The target was a MarR-family DNA-binding transcriptional regulator from Maricaulaceae.

Target sequence (residues cited without a prefix): MSRQDDVLIAVRRIVRAVDLHSKKLMKASGLTSSQRIVLQTLSQKGSVTPGVIAREVSLSQPTVTVILDRLEQRGLISRKRSQTDRRSVHIEICDAGRQSLADAPPALQSGFLKSFGELADWEQQMLIASLQRLAELMSAEDVDAAPILDVGDVRRTGAGESGSDPRV

Starting antibody Fv (heavy chain H:, light chain L:, each numbered sequentially): VH: QVQLQESGPGLVKPSQTLSLTCSFSGFSLSISDLGVGWIRQPSGKGLEWLAYIRLFFFDYYNPSLKSRLTISKDTSKNQVSLKITSVTAADTAVYFCARIPDGSFDYWGQGTLVTVSS VL: DIQMTQSTSSLSASVGDRVTITCRASQRIKNFLAWYQQKPGKAVKLLIYYAKFLQSGVPSRFSGSGSGTDYTLTISSLQQEDFATYFCQQYYDDPFTFGQGTKLEIK

Co-folded model of the target and the binder:
């Protein structure tokens, strides 16, 4: 098996695992992966601005705005003007949003983040560099990526370890 | 303002490949969960989903047509294309493209008629 | 494949009437259901998604309800512009499938 075949197979497996988990998430909760991450951030941080959300989830602010608009249409979040700065709009999770999160399966990243954190520094850096270089070679570096494998600070407390279950 | 518009050949001969293009504005596929899909409607009949594409995930195809369908995107041009190979009279329909935020189709094009005829 | 059935293909009503259109799925779809309006010469319009949420810009006289396999679109007071064909769609599982449509006609 050539090195080219090895790389393509590895990429295909990762993409399929992410894709199957996203389908499972949708069927269980009615949420996309990006919507889940935004709701989790709000659940953990409380009332915050869209800029804070964008920083926490590593998405552009225009991307976060589209996600928030859809969540608001569903009644999962609300927008409120700040009491102290009326030009500032804060985002809060609603009870329906908390229910959707409760219906969601464990995040794919739950076990991965623990295992990744236990790797030696050189191995963490090797994986990051390899994935960044591969993204560049595939002309994917300009993609505004949802944190589907979410390596950010957002976590679901008490989530199970079944995040790699295929098929959505 | 979100807008989508289909373009296609109008007339295609049997056994040839039908190529359709969806040009859209007011949004971008650079948003990872947002997609574009294709739906068709034969004259006087119901709607049939064909395929959809998103930036980051696998392309999805209707299993009954999967071997003949190819969906692709050009993110820089805000275009999504669909090809249907080996067309027959059964492929005569109005073809729509539509935006997909979550599996529902929130904005649709006007549709383009494609007729498959000798 | 999940089959979506709209048992009524055509329905006649007058302006001001309360109209109910039903849709039945061949299996439970967990509210992953949308309602669409189609008029000749116009783009198809999303009315309701996730069984009950009103799409932005859709008049409040439209509402969705139901659960499990049985879903309903209601127009509380029919207006002249509401005469159209209405489709349901499930997006619980691939392939996404549509009902056959219900044409709402003026009486």
């Amino acid at each position: 098996m050539s090195r080219q075949d090895d790389v393509l197979i590895a990429v295909r497996r990762i993409v399929r695992a992410v894709d199957l988990h996203s389908k499972k998430l949708m069927k269980a909760s009615g949420l996309t992966s990006s919507q889940r991450i935004v709701l989790q951030t709000l659940s953990q941080k409380g009332s915050v601005t869209p800029g804070v959300i964008a920083r926490e989830v590593s998405l552009s602010q225009p991307t976060v705005t589209v996600i928030l608009d859809r969540l608001e249409q569903r009644g999962l979040i609300s927008r409120k003007r700040s009491q102290t700065d009326r030009r500032s709009v804060h985002i809060e999770i609603c009870d329906a949003g908390r229910q959707s999160l409760a219906d969601a399966p464990p995040a794919l990243q739950s076990g991965f983040l623990k295992s990744f954190g236990e790797l030696a520094d050189w191995e963490q850096q090797m994986l990051i560099a390899s994935l960044q270089r591969l993204a560049e070679l595939m002309s994917a570096e300009d993609v505004d990526a949802a944190p589907i494998l979410d390596v950010g600070d957002v976590r679901r407390t008490g989530a199970g370890e079944s995040g790699s279950d295929p098929r959505v | 303002q979100v807008q989508l518009q289909e373009s296609g050949p109008g007339l295609v001969k049997p056994s040839q490949t039908l190529s359709l293009t969806c040009s859209f504005s007011g949004f971008s596929l650079s948003i990872s969960d947002l997609g574009v899909g294709w739906i068709r409607q034969p004259s006087g009949k119901g709607l049939e989903w064909l395929a959809y594409i998103r930036l980051f995930f696998f392309d999805y195809y209707n299993p009954s047509l999967k071997s003949r369908l190819t969906i692709s995107k050009d993110t820089s041009k805000n275009q999504v294309s669909l090809k249907i190979t080996s067309v027959t009279a059964a492929d005569t329909a109005v073809y729509f493209c539509a935006r997909i935020p979550d599996g529902s189709f929130d904005y649709w094009g006007q549709g383009t008629l494609v007729t498959v005829s000798s | 494949d999940i089959q979506m059935t709209q048992s009524t293909s055509s329905l006649s009503a007058s302006v001001g009437d309360r109209v109910t259109i039903t849709c039945r799925a061949s299996q439970r779809i967990k509210n992953f259901l949308a309602w669409y309006q189609q008029k000749p010469g116009k783009a198809v319009k999303l009315l309701i998604y996730y069984a009950k949420f009103l799409q932005s810009g859709v008049p409040s006289r439209f509402s969705g309800s139901g659960s499990g396999t049985d879903y309903t679109l209601t127009i509380s007071s029919l207006q002249q512009e509401d005469f159209a064909t209405y489709f349901c769609q499930q997006y619980y599982d691939d392939p996404f499938t549509f009902g056959q449509g219900t044409k709402l006609e003026i009486k």

All structures and effects on binding described here were computed predictions, plausible but not measured.

## Step 1: H:F58L, H:D106Y and L:F32Y

Carrying H:F58L, H:D106Y and L:F32Y, the binder was predicted to attach less firmly than the starting design, which remained the current lead. H:Phe58 had rested against Val15 and Arg16 of the target, and L:Phe32 against Met26, Lys27 and Gly30, while H:Asp106 had only grazed Arg70. The variant could not be placed reliably, so its contacts offered no explanation.

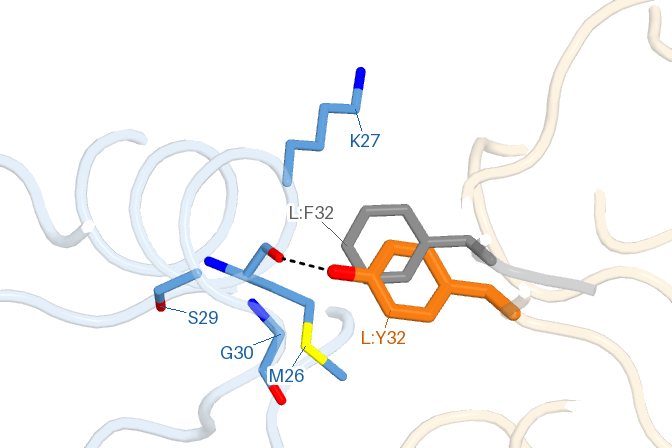
L:F32Y beside Met26, Lys27, Ser29 and Gly30, with the old side chain in gray, the new one in orange and target residues in blue. Here and below, any dashes link polar atoms that lie close in one sampled model; the text goes by what most predictions agree on, which may be fewer bonds.

## Step 2: H:P101L

With H:P101L, predicted binding was stronger than in the current lead, and the mutation was kept. In CDR-H3, H:Pro101 had packed against Arg70 alone. Leucine also reached Val66 and formed a backbone hydrogen bond to Arg70, although H:Asp33 lost its bond to the Ser34 backbone as the binder shifted. The longer nonpolar side chain probably covered this face of the target helix better.

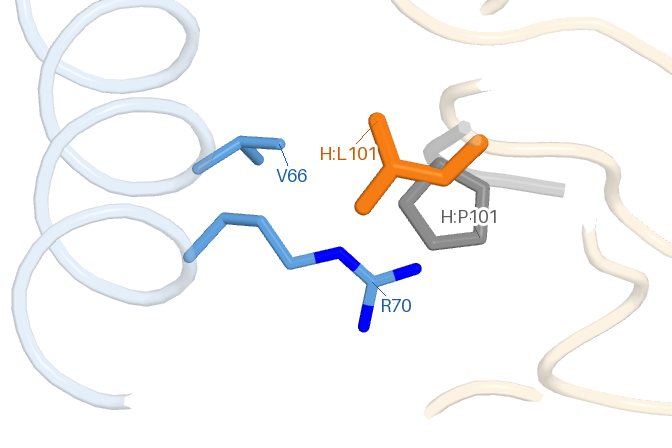
H:P101L with Val66 and Arg70 of the target.

## Step 3: H:Y61L

As for H:Y61L, the modelled binder ended up binding about as well as before, and the mutation was not retained. H:Tyr61 had merely brushed Ser162, and leucine found no lasting partner, suggesting a peripheral position. Contacts gained in the shifted pose, including H:Phe57 against Asp19, brought no net benefit.

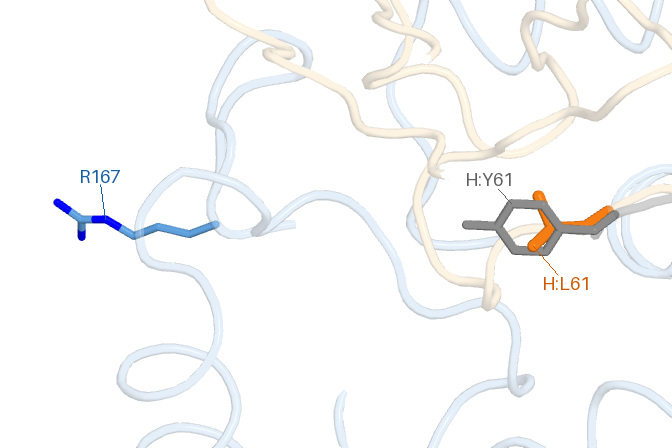
H:Y61L with Arg167 of the target.

## Step 4: H:L55R, H:Y60I and L:Y92N

Bearing H:L55R, H:Y60I and L:Y92N, the binder was expected to attach far less firmly, and the current lead stood. The packing of H:Leu55 on Val143 and of L:Tyr92 on Lys27 dwindled to glancing contact, and H:Ile60 could not replace the tyrosine's hydrogen bond to Asp19. H:Phe56 also left Val143. Together these losses apparently outweighed a salt bridge gained between H:Arg54 and Asp19.

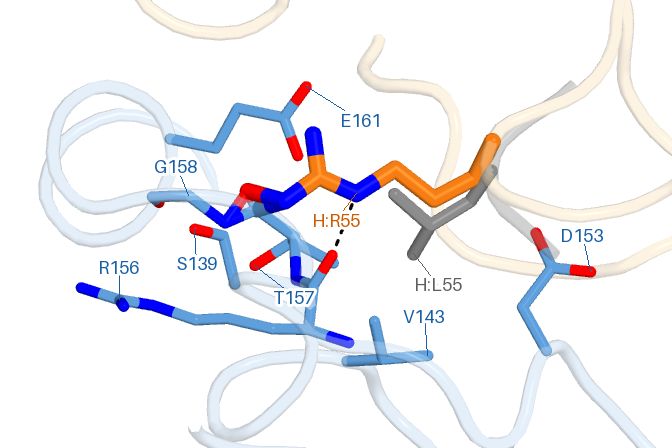
H:L55R among target residues including Val143, Asp153 and Arg156.

## Step 5: H:D33E, H:Y60E and H:D102E

Set against the current lead, H:D33E, H:Y60E and H:D102E gave stronger computed binding, and all three were carried forward. Where H:Asp33 had hydrogen-bonded to Ser34, glutamate bonded to both Thr32 and Ser34 and lay against Val66 and Ile67. H:Glu102 preserved the salt bridge to Arg70, adding a hydrogen bond to Gln35 and packing against Met26 and Arg70. At both positions, an extra methylene plausibly let the same charge reach more partners.

H:Glu60 traded the tyrosine's hydrogen bond to Asp19 for a salt bridge with Lys23, although its negative charge now sat near that of Asp19. The pose shifted, and H:Leu101 and H:Ser104 lost their hydrogen bonds to Arg70. The gain could be credited only to the combination.

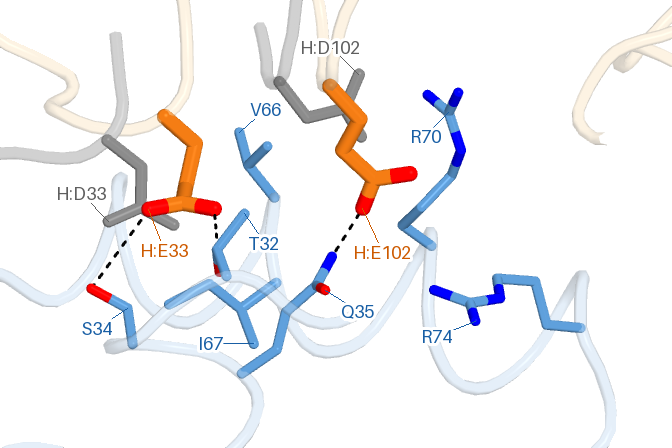
H:D33E and H:D102E with Thr32, Ser34, Gln35, Val66, Ile67, Arg70 and Arg74.

## Step 6: H:L101R

After H:L101R, the binder was predicted to bind far worse, so leucine stayed. H:Leu101 had lain against Val66 and Arg70, whereas no dependable pose emerged for the variant. Arginine would bring a positive charge next to a nonpolar valine and another arginine, a likely mismatch on both counts.

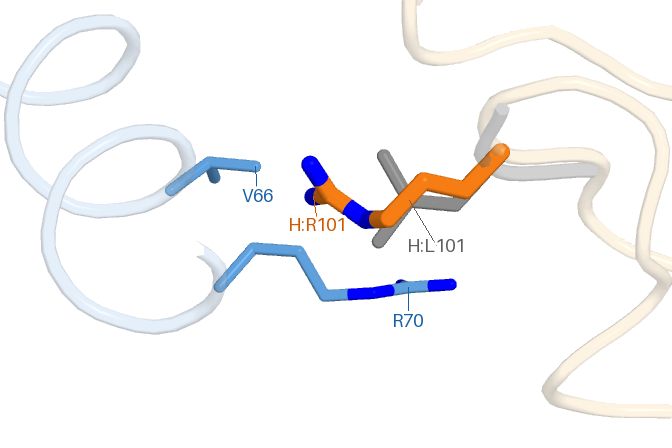
H:L101R laid onto the earlier design's pose, beside Val66 and Arg70.

## Step 7: L:F32L

Carrying L:F32L, the binder was modelled as attaching more firmly, and it became the current lead. The CDR-L1 phenylalanine had touched Met26, Lys27 and Gly30; leucine kept only Met26, while L:Tyr50 gained packing against Arg74. The smaller side chain may have suited the flexible methionine while leaving room for the tyrosine to settle, so broader contact at one position was not necessarily better.

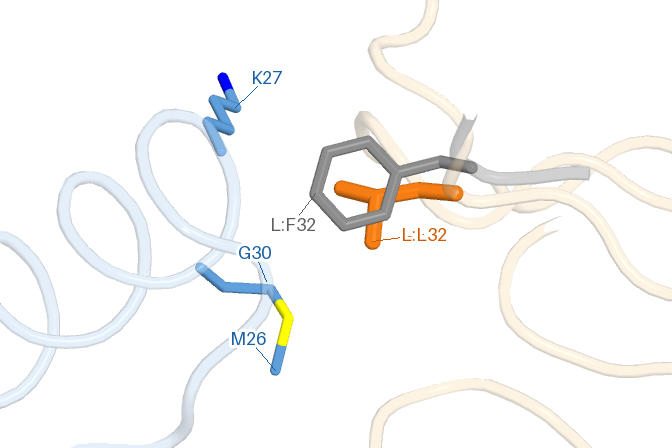
L:F32L with Met26, Lys27 and Gly30.

## Step 8: H:F56I, H:S104M and L:Y92I

With H:F56I, H:S104M and L:Y92I, predicted binding was much weaker than in the current lead, and the set was discarded. H:Phe56 had packed against Val143, but isoleucine only skimmed Val15. H:Met104 remained marginal to Arg70, and L:Ile92 still met Lys27. As the binder moved, H:Ile31 lost Pro62 and Val66, and H:Glu33 lost its hydrogen bond to Thr32, so part of the cost may have arisen indirectly in CDR-H1.

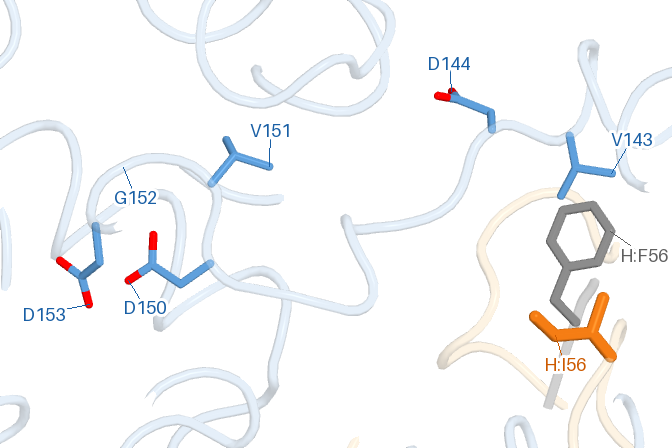
H:F56I with target residues including Val143, Asp144 and Asp150.

## Step 9: H:F58D, H:L101P and L:L32F

As for H:F58D with the reversions H:L101P and L:L32F, the binder ended up binding far worse in the prediction, and none was kept. H:Asp58 replaced aromatic packing on Val15 and Arg16 with a salt bridge to Arg16. H:Pro101 gave up Val66, L:Phe32 regained Lys27 and Gly30, and H:Glu102 lost its bond to Gln35. Because two favorable mutations were undone at once, the aspartate's own effect remained unknown.

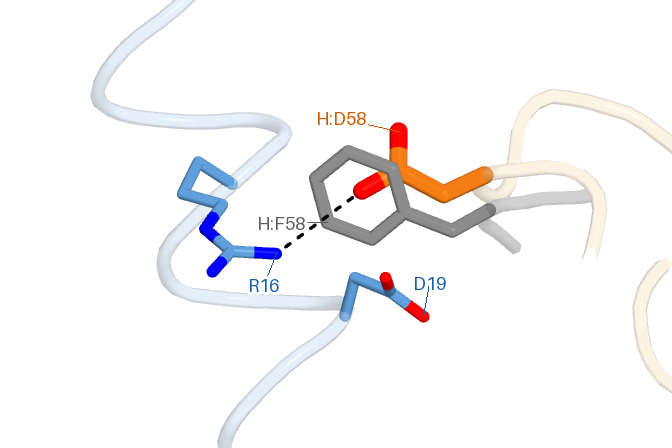
H:F58D beside Arg16 and Asp19, with the old binder laid onto the new pose.

## Step 10: H:F56K, L:Y49Q and L:Y92E

Bearing H:F56K, L:Y49Q and L:Y92E, the binder was expected to hold the target far less firmly, and the current lead was retained. H:Lys56 lost the phenylalanine's contact with Val143 and found no steady substitute. The framework residue L:Tyr49 had packed against Arg70 and Arg74 and hydrogen-bonded to Gln73; glutamine offered only a hydrogen bond to Arg70. L:Glu92 stayed against Lys27 without forming a salt bridge. Lost aromatic packing probably cost more than a new salt bridge from H:Glu102 to Arg74 returned.

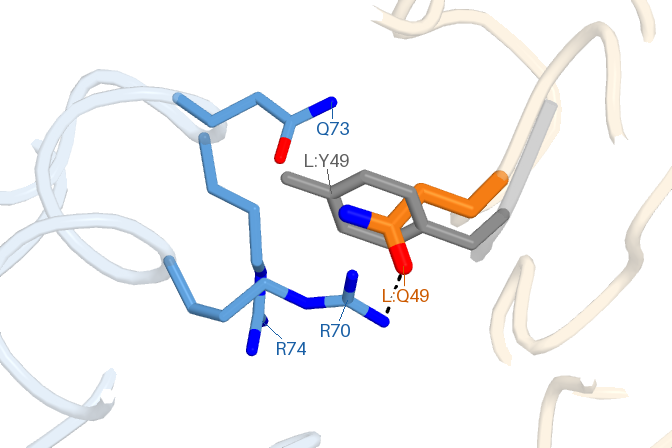
L:Y49Q with Arg70, Gln73 and Arg74.

## Step 11: H:S32E

H:S32E was equivalent to the current lead in computed binding and was not adopted. H:Ser32 had lightly touched Leu59, Thr63 and Asp144. Glutamate hydrogen-bonded to Thr63 through its own backbone, which suggested that the new carboxylate added little.

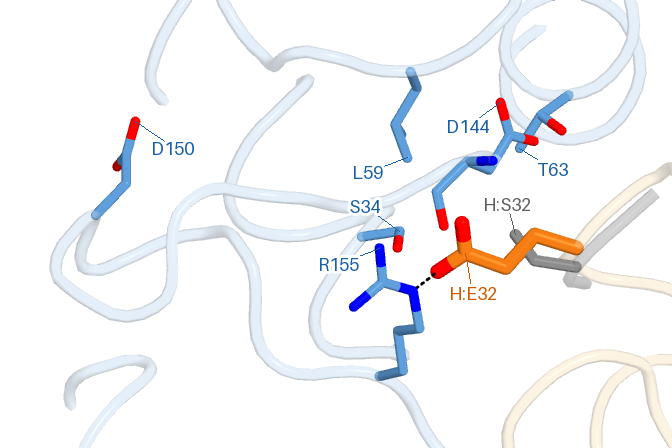
H:S32E among target residues including Leu59, Thr63 and Asp144.

## Step 12: L:Y49K

After L:Y49K, the binder was predicted to bind worse, and tyrosine was retained. Lysine lost the ring's packing on Arg70 and Arg74 and scarcely reached Gln73, while the altered pose drew H:Ile31 away from Pro62, Thr63 and Val66. This single mutation supported a role for the tyrosine, whose flat, neutral ring presumably suited the two arginines better than a flexible, positively charged chain.

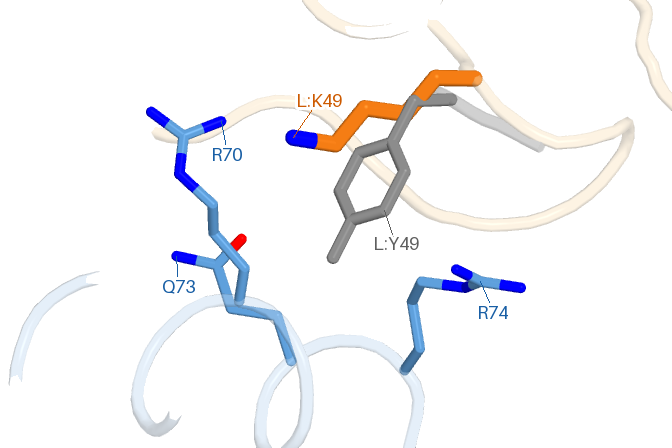
L:Y49K with Arg70, Gln73 and Arg74.

## Step 13: L:N31K

Carrying L:N31K, the binder was modelled as attaching with about equal firmness, leaving the current lead unchanged. Neither asparagine nor lysine made a persistent contact with the target, which was probably why the added charge mattered little.

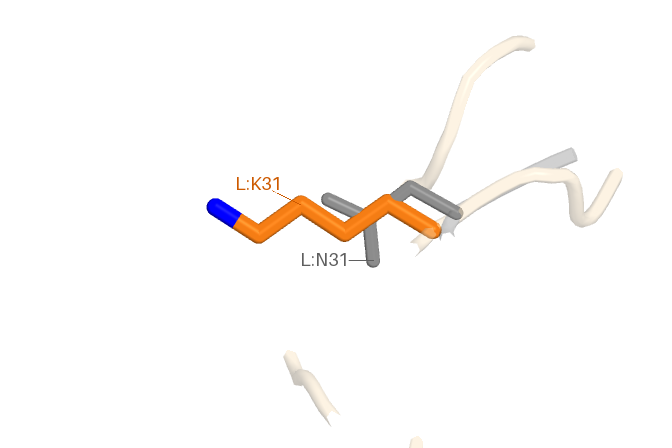
L:N31K, with no target residue close enough to be drawn.

## Step 14: H:I31K, H:E102L and L:Y49Q

Against the current lead, H:I31K, H:E102L and L:Y49Q gave much weaker predicted binding and were dropped. H:Ile31 had covered Pro62, Thr63 and Val66, H:Glu102 had bonded to Gln35 and Arg70, and L:Tyr49 had engaged Arg70, Gln73 and Arg74. The variant had no trustworthy pose. A charge on a largely nonpolar patch, a missing carboxylate and a missing ring were all plausible but inseparable causes.

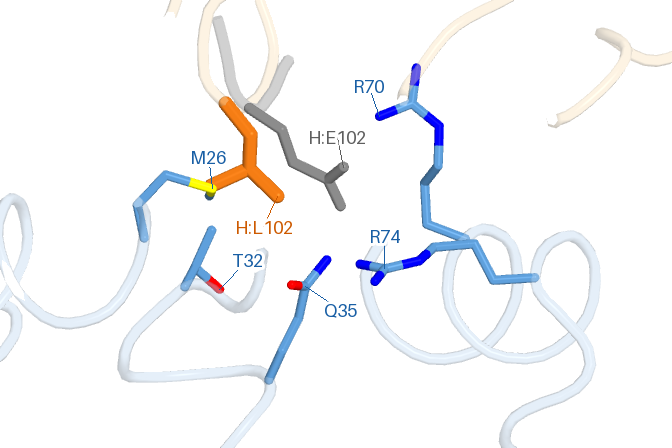
H:E102L laid onto the earlier design's pose, with Met26, Thr32, Gln35, Arg70 and Arg74.

## Step 15: H:L55I

As for H:L55I, the binder was expected to bind about as well as before, and leucine stayed. H:Leu55 by then only grazed Val143, and isoleucine made no stable contact, so there was apparently little to lose.

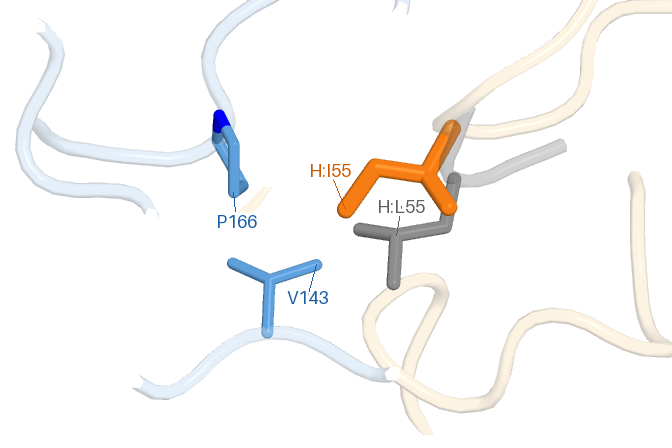
H:L55I with Val143 and Pro166.

## The final design and the target's preferences

The best design was the lead from step 7, carrying H:D33E, H:Y60E, H:P101L, H:D102E and L:F32L. It was predicted to bind far better than the starting design, with moderate confidence in the modelled interface.

Final sequence: VH: QVQLQESGPGLVKPSQTLSLTCSFSGFSLSISELGVGWIRQPSGKGLEWLAYIRLFFFDEYNPSLKSRLTISKDTSKNQVSLKITSVTAADTAVYFCARILEGSFDYWGQGTLVTVSS VL: DIQMTQSTSSLSASVGDRVTITCRASQRIKNLLAWYQQKPGKAVKLLIYYAKFLQSGVPSRFSGSGSGTDYTLTISSLQQEDFATYFCQQYYDDPFTFGQGTKLEIK

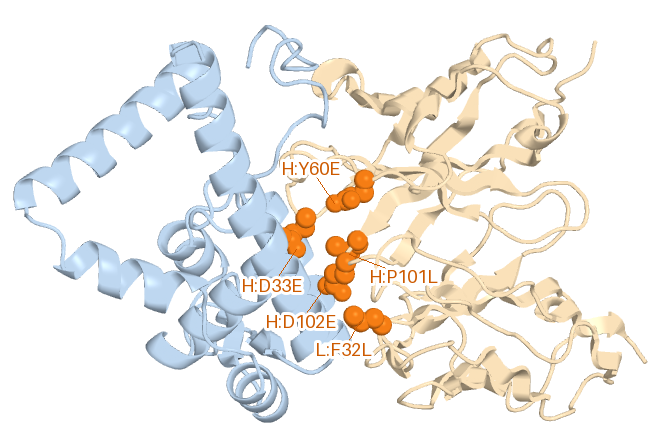
The whole final complex, with the target in pale blue, the binder in pale orange and side chains that differ from the start as orange spheres.

The predictions favored mixed chemistry along the helical surface from Pro62 to Arg74: aliphatic H:Ile31 and H:Leu101 on Val66, acidic H:Glu102 on Arg70, and aromatic L:Tyr49, L:Tyr50 and L:Phe53 around Arg74. Glutamates at H:33, H:60 and H:102 were favored as a set, reaching Thr32, Ser34, Lys23 and Gln35 between them. Beside Met26, leucine was preferred to phenylalanine at L:32. The best model also paired L:Asp93 with Lys27 and L:Asp94 with Lys23, and set H:Phe56 on Val143, H:Phe58 on Val15 and Arg16, and L:Tyr92 on Lys27, although none of these was tested alone.

The predictions disfavored positive charge at H:101 or L:49, near the target's arginines, as well as combinations that replaced the aromatic residues packed against the target. Single mutations at the margins, at H:32, H:55, H:61 and L:31, offered no predicted advantage.